The site on this DUF4326 domain-containing protein poses a problem of mixed chemistry. Nonpolar side chains from its strands and helices lie among charged residues and exposed backbone groups, so a binder must cover greasy surface while compensating the polar atoms it strips of water.

Target sequence: MMKVLIMYHPDFASKGKFVRKLTRIFSESSEYEILYFEDHQDLIHNHFASDLILKLDHDTLADPFKIDLTHAIIFDSALKPVFTTVYETLSSQIPVRYIKDKITFVSNKDRGEHFDVYCGRGTLWGNPYAIGVDGDRDEVIRKFKYDFDRNFLKGGEDFKEKLKAHRGKILGCHCKPYPCHGDVLARFLNELDDGE

The starting binder is a nanobody (VHH): QVQLVESGGGVVQAGGSLRLSCAASGSTDNIQRYAWYRQAPGNVRRLVAAILTGNGNPNYEDSVRGRFTISRDNAENTVSLQMNSLKPEDTAIYYCNVIRISPDTDGFSDSWGQGTQVTVSS

Predicted starting complex, target first:
Amino acid sequence: MMKVLIMYHPDFASKGKFVRKLTRIFSESSEYEILYFEDHQDLIHNHFASDLILKLDHDTLADPFKIDLTHAIIFDSALKPVFTTVYETLSSQIPVRYIKDKITFVSNKDRGEHFDVYCGRGTLWGNPYAIGVDGDRDEVIRKFKYDFDRNFLKGGEDFKEKLKAHRGKILGCHCKPYPCHGDVLARFLNELDDGE
Amino acid sequence: QVQLVESGGGVVQAGGSLRLSCAASGSTDNIQRYAWYRQAPGNVRRLVAAILTGNGNPNYEDSVRGRFTISRDNAENTVSLQMNSLKPEDTAIYYCNVIRISPDTDGFSDSWGQGTQVTVSS
Repeated sequence: MMKVLIMYHPDFASKGKFVRKLTRIFSESSEYEILYFEDHQDLIHNHFASDLILKLDHDTLADPFKIDLTHAIIFDSALKPVFTTVYETLSSQIPVRYIKDKITFVSNKDRGEHFDVYCGRGTLWGNPYAIGVDGDRDEVIRKFKYDFDRNFLKGGEDFKEKLKAHRGKILGCHCKPYPCHGDVLARFLNELDDGE
Repeated sequence: QVQLVESGGGVVQAGGSLRLSCAASGSTDNIQRYAWYRQAPGNVRRLVAAILTGNGNPNYEDSVRGRFTISRDNAENTVSLQMNSLKPEDTAIYYCNVIRISPDTDGFSDSWGQGTQVTVSS
């Protein structure tokens, strides 16, 4: 029986890619158990039956041999990977599928952080709702998300189509580490299957 | 699609030695790991030793480290377990196992031999 560890980047949100990759990886398997440490996006719980999955304590990775770990699958960011050391440790003892994804991030322009695409006011990507005028921070983000989901933002359906070109890039805002509408944009992009 | 045939089991006195062998046939081109497991009466099957095909790194459970040696022969697709300084608690059915990634589907699979009995008498 295979014991398969699944790990994914906290911002990996692509259910489509997750299902597509796992369907292929498990296509020849009849008996396995799924092990995990974190399931930030509920991808594991939503995909596998609850009797097939087991949460591990974080100390367990010290010795994969003692827990009879047979395989690992890692979904990591292409741009900002967080599992390279884990990958190196595991791949010295078991086969590991290391899968990169075009995860989109949000940075703060005012803190001098690098960005590829500016998403502040005055751009197509800007939040038309202003803090203090249209509500507090949470309110203006909710209003943006409502309009985004329903294609009520400038350009209608073209907004989302144009946005897809920026998957895997860094979006520049003024708000981080506080929440902003850039998180709505990045979340949408990170839910897409990048086709890789 | 990997078939595994174990050999080399038997009865031996404590302090003795045995060499187990496992021949792999079929779809052997993408085997990632060879392993030996054992199952003592009334116990679960446990990993004893493993070796990766890529880098040849062996690993052992603590109770056999320094006494058992896993090795493989790439040319013959075989894996061996040299068992020295045998103890009565080493009495078990020993199973050969491989882990494979299919080149066609990238799918994970494992395969098991039928097992070979090792009995260590005091």

Numbering is sequential along each chain and follows no antibody scheme. Every structure and binding outcome described here is computed, and none comes from measurement. Each variant is made from, and compared with, the best design so far, called the incumbent.

## Variant 1: L52N

Binder Leu52, in CDR2, rests against target Ser92, Gln93 and Ile94 at the end of a helix. The model suggests that L52N leaves affinity for the target higher than before, and the variant becomes the incumbent. Asn52 hydrogen-bonds to the backbone of Ser92 and Gln93, and binder Asn55 also reaches the Ser92 backbone. Binder Leu47 and Ala50 gain contact with target Asp68 and Phe65, respectively. Helix ends expose unpaired backbone groups, which an amide probably satisfies better than leucine can.

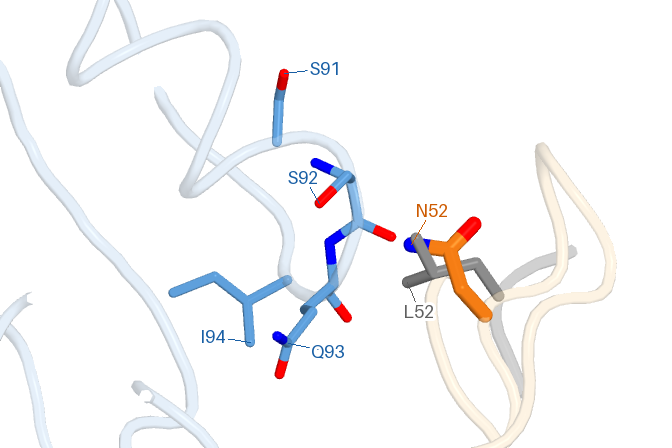
L52N beside target Ser92, Gln93 and Ile94, with the old side chain gray, the new one orange and target residues blue. Here and below, any dashes link polar atoms that lie close in one sampled model; some don't hold up in repeat predictions, and the text doesn't count them.

## Variant 2: S102R

Binder Ser102, in CDR3, hydrogen-bonds to target Glu28. The S102R change seems to do little to predicted binding, and the incumbent stays. Arg102 forms a salt bridge with Glu28, while other CDR3 residues gain contacts with target His71 and Arg97. The cost of desolvating and ordering a long charged side chain may offset these gains.

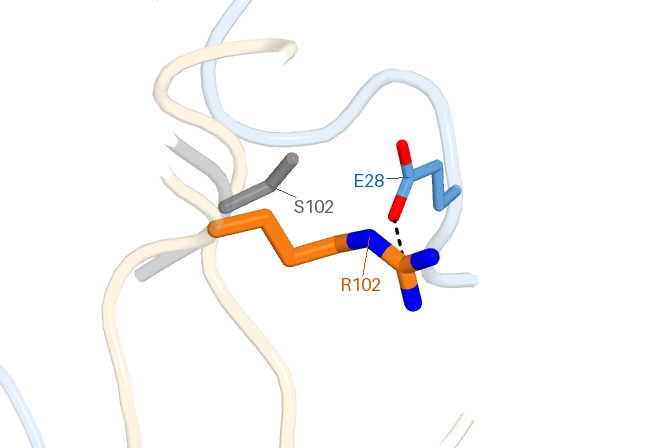
S102R beside target Glu28.

## Variant 3: N52D

Binder Asn52 engages the backbone of target Ser92 and Gln93. In the N52D variant, association with the target is predicted to be weaker than in the incumbent, so asparagine is kept. Asp52 only grazes these residues, and a salt bridge from binder Asp106 to target Arg97 disappears. Aspartate has a similar shape but no side-chain hydrogen to donate, and its charge probably suits the backbone carbonyls poorly.

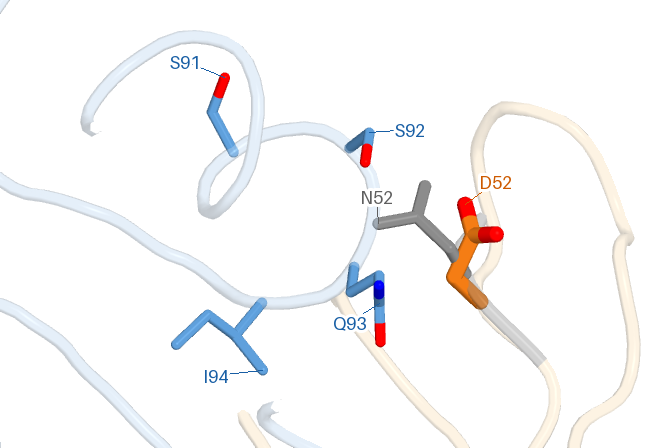
N52D with target Ser91 through Ile94.

## Variant 4: N59V

Binder Asn59, in CDR2, lies against target Phe65. The modelled complex between the target and the N59V variant holds together far less tightly than that of the incumbent, and the mutation is dropped. Val59 still meets Phe65, but binder Ala50 loses that ring and binder Leu47 loses target Asp68. A nonpolar side chain that branches near the backbone may disturb the neighboring packing.

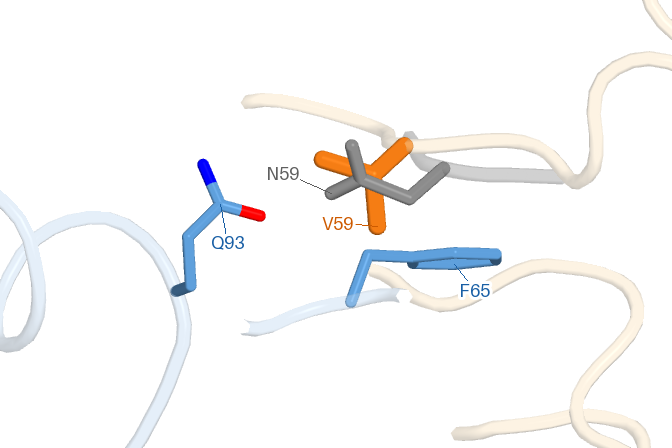
N59V beside target Phe65 and Gln93.

## Variant 5: R100F

Binder Arg100, in CDR3, makes only glancing contact with target Glu28 and His71. In brief, R100F seems binding-neutral in the prediction, and it is not retained. Phe100 makes a backbone hydrogen bond to His71, as does binder Ser109, while the salt bridge from binder Asp106 to target Arg97 is among the losses. The ring finds no packing partner, suggesting that neither side chain contributes much here.

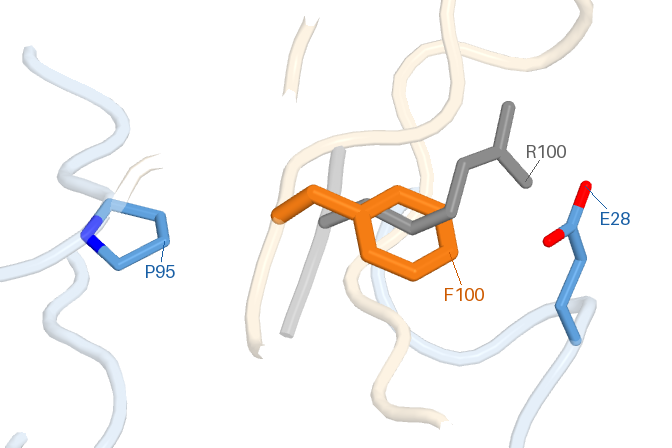
R100F with target Glu28 and Pro95.

## Variant 6: I101F

Binder Ile101, in CDR3, sits against target Pro95. The model suggests that I101F leaves affinity lower than before, so isoleucine stays. Phe101 scarcely contacts the proline. Although larger and still nonpolar, the rigid ring apparently cannot settle where the branched chain does.

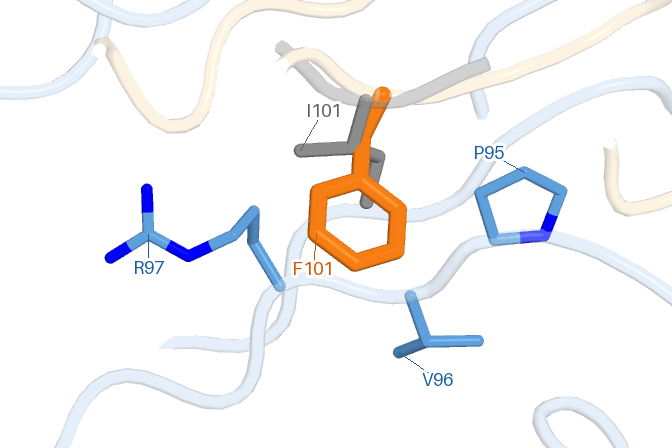
I101F beside target Pro95, Val96 and Arg97.

## Variant 7: D106S

In the incumbent, CDR3 residue Asp106 leans on target Arg97 and forms a salt bridge with it. The D106S change seems to hurt predicted binding and is discarded. Ser106 has only marginal contact with target Ile25 and Arg97, and binder Asn52 loses its hydrogen bond to the target Gln93 backbone. Loss of the charge pair is the likeliest explanation.

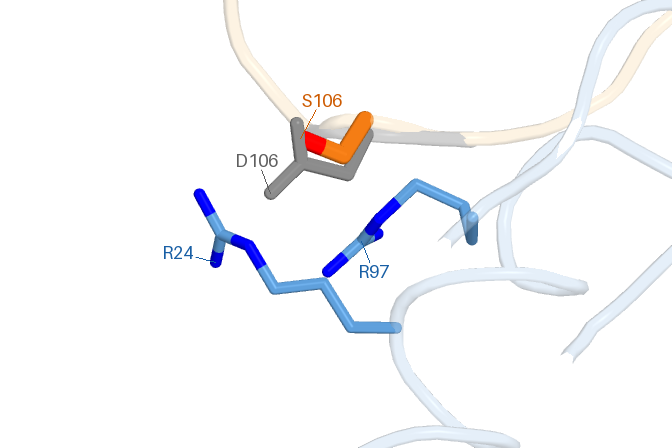
D106S with target Arg24 and Arg97.

## Variant 8: N59Q

This mutation lengthens binder Asn59, which contacts target Phe65, by a methylene group. In the N59Q variant, binding is expected to be about as strong as in the incumbent, which remains in place. Gln59 keeps Phe65 and both touches and hydrogen-bonds to target Gln93, while binder Asn52 stops packing against Gln93. The position appears to accept either amide, unlike valine, and the extra reach may merely trade one contact for another.

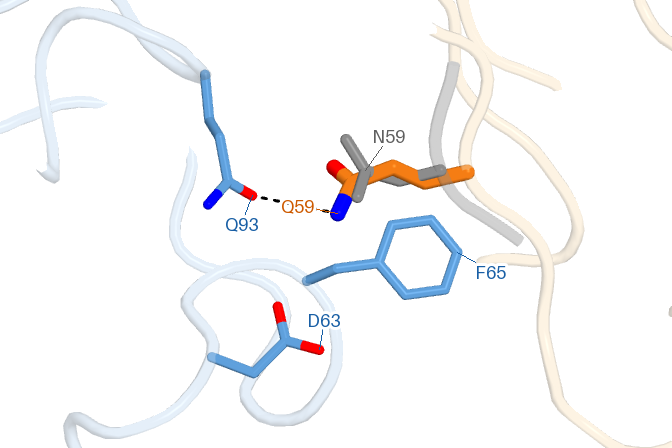
N59Q with target Asp63, Phe65 and Gln93.

## Variant 9: I99T

Binder Ile99, in CDR3, is nestled against target Thr70, His71 and Pro95. The complex with the I99T variant is predicted to be far less tight than that of the incumbent, and the mutation is rejected. Thr99 retains only Pro95, and the nanobody shifts. Binder Arg33 now meets target Gln93 through Pro95, while binder Gln32 loses Pro95 and binder Tyr37 loses target Asp68. A hydroxyl without a partner may be costly enough here to favor a different seating.

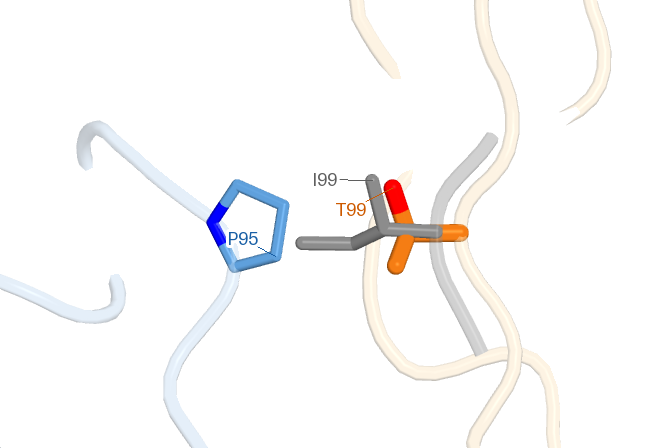
I99T beside target Pro95, with the old binder superimposed on the new pose.

## Variant 10: F108S

Binder Phe108, in CDR3, is surrounded by target Met2, Val4, Ile25, His71, Ala72, Ile73 and Arg97, and its backbone hydrogen-bonds to that of Ile25. In short, F108S seems to hurt predicted binding severely, and phenylalanine stays. The variant cannot be placed reliably on the target, so its contacts are unknown. Serine would leave this largely nonpolar pocket empty, which suggests that the ring anchors the loop.

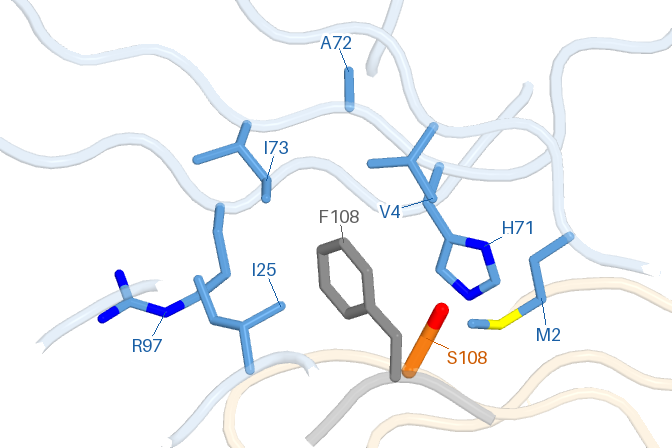
F108S superimposed on the earlier design's pose, with target residues including Met2, Val4, Ile25 and Ile73.

## Variant 11: I99Y

This mutation puts an aromatic ring where binder Ile99 meets target Thr70, His71 and Pro95. The model suggests that I99Y leaves affinity far lower than before, and the incumbent stands. Tyr99 touches the same residues, while binder Asp110 loses its hydrogen bond to the target Met1 backbone. These contacts hardly explain so large a drop, though crowding or a poorly accommodated hydroxyl might.

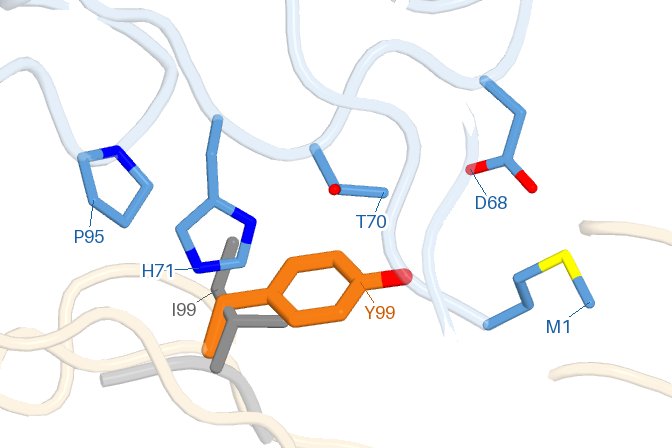
I99Y with target Met1, Asp68, Thr70, His71 and Pro95.

## Variant 12: I99A

Here binder Ile99, still against target Thr70, His71 and Pro95, is trimmed to a methyl side chain. The I99A change seems to help predicted binding, and L52N+I99A becomes the incumbent. Ala99 touches only Pro95, but binder Arg100 gains a backbone hydrogen bond to His71, Ile101 reaches target Val96, and Asn52 settles against target Ser92. Hydrogen bonds from binder Asn52, Asn55 and Ser102 to target Gln93, Ser92 and Glu28, respectively, are lost. A small nonpolar residue may let CDR3 sit closer, without the polarity of threonine or the bulk of tyrosine.

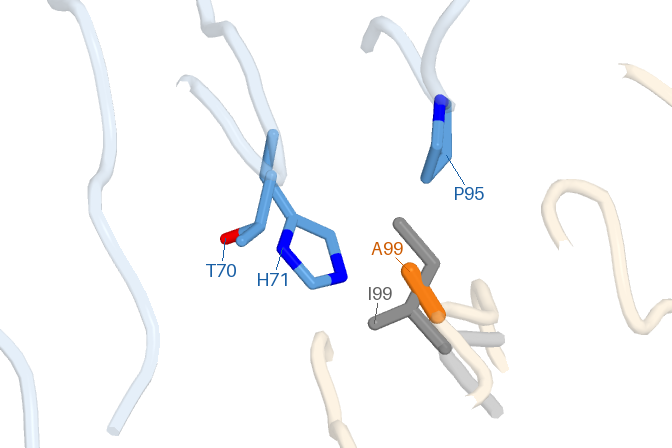
I99A beside target Thr70, His71 and Pro95.

## Variant 13: F108Y

This mutation adds a hydroxyl to binder Phe108, in the pocket that includes target Val4, Ile25 and Ile73. In the F108Y variant, computed binding is far weaker than in the incumbent, so it goes no further. Tyr108 keeps the ring's contacts and adds hydrogen bonds to the backbone of target Ala72 and Arg97. Binder Ser102 regains target Glu28, while binder Ile101 loses target Val96. The new bonds probably fail to repay the cost of burying a hydroxyl in a snug, greasy pocket.

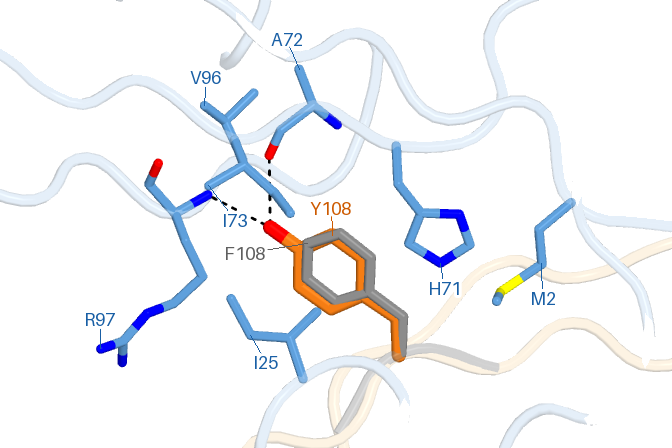
F108Y among target residues including Ile25, Ala72, Ile73 and Arg97.

## Variant 14: D110M

Binder Asp110, in CDR3, hydrogen-bonds to the backbone of target Met1 and touches Met2. The complex with the D110M variant is predicted to be tighter than that of the incumbent, and the mutation is carried forward. Met110 gives up the hydrogen bond but lies across target Met2, Thr70 and His71. Binder Asn55 recovers the target Ser92 backbone, and binder Ile101 reaches target Arg97. A flexible nonpolar chain probably covers this patch at a lower desolvation cost than a carboxylate.

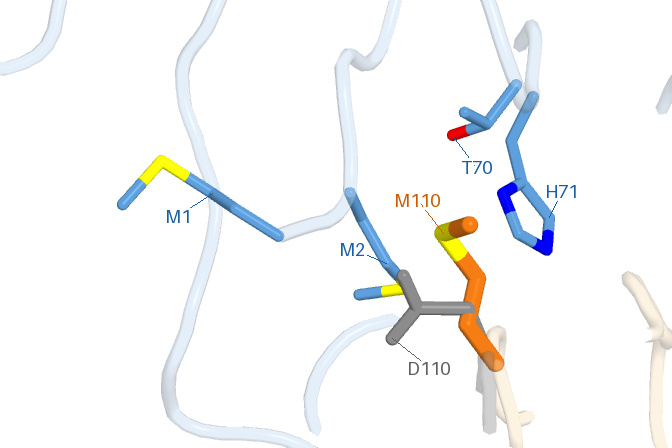
D110M with target Met1, Met2, Thr70 and His71.

## Variant 15: T105F

Binder Thr105, in CDR3, hydrogen-bonds to target Glu28. Briefly, T105F seems to hurt modelled binding and is not adopted. Phe105 merely brushes target Arg24. Binder Met110 gains contact with target Met1, but binder Ile101 loses target Arg97. The mutation appears to surrender a useful hydroxyl without finding a surface for the ring.

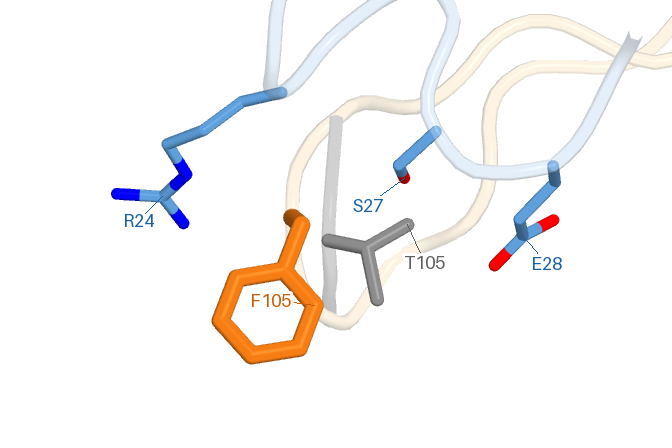
T105F beside target Arg24, Ser27 and Glu28.

## The final design

The best design is L52N+I99A+D110M. It is predicted to bind far better than the starting nanobody, and its interface is modelled with confidence.

Final sequence: QVQLVESGGGVVQAGGSLRLSCAASGSTDNIQRYAWYRQAPGNVRRLVAAINTGNGNPNYEDSVRGRFTISRDNAENTVSLQMNSLKPEDTAIYYCNVARISPDTDGFSMSWGQGTQVTVSS

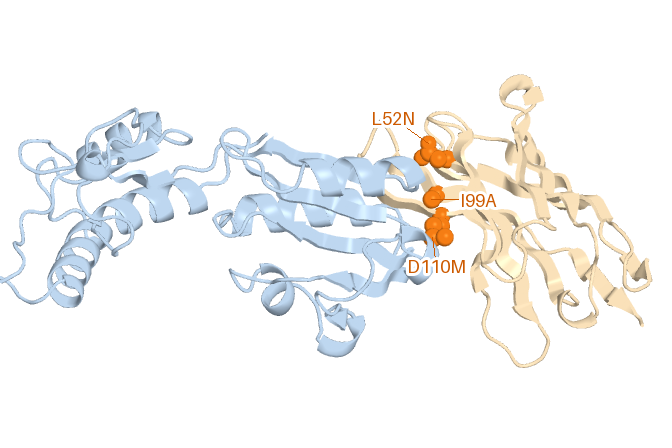
The whole final complex, with the target pale blue, the binder pale orange and the side chains that differ from the start shown as orange spheres.

## What the target asks of a binder

The predictions favor a CDR3 anchored by Phe108 in the pocket around target Val4, Ile25 and Ile73. Nearby they favor nonpolar side chains of particular shapes: a small alanine at binder position 99, a branched isoleucine at 101 against target Pro95 through Arg97, and a flexible methionine at 110 over target Met2, Thr70 and His71.

Among the binder's polar residues, the preferences are a neutral amide at 52 for the backbone around target Ser92, either amide at 59 beside target Phe65, threonine at 105 for target Glu28, and aspartate at 106 for target Arg24 and Arg97. Framework Tyr37 and Leu47 also contact target Asp68, though their importance is untested. Binder positions 100 and 102 tolerate the substitutions tried, without clear gain.

The predictions most strongly disfavor hydroxyl-bearing replacements at binder positions 99 and 108 and valine at 59. They also argue against a negative charge at 52, removal of the charge at 106, and phenylalanine at 101 or 105. Added hydrogen bonds or salt bridges do not by themselves ensure better predicted binding, which seems to depend on each side chain matching its surroundings in both size and polarity.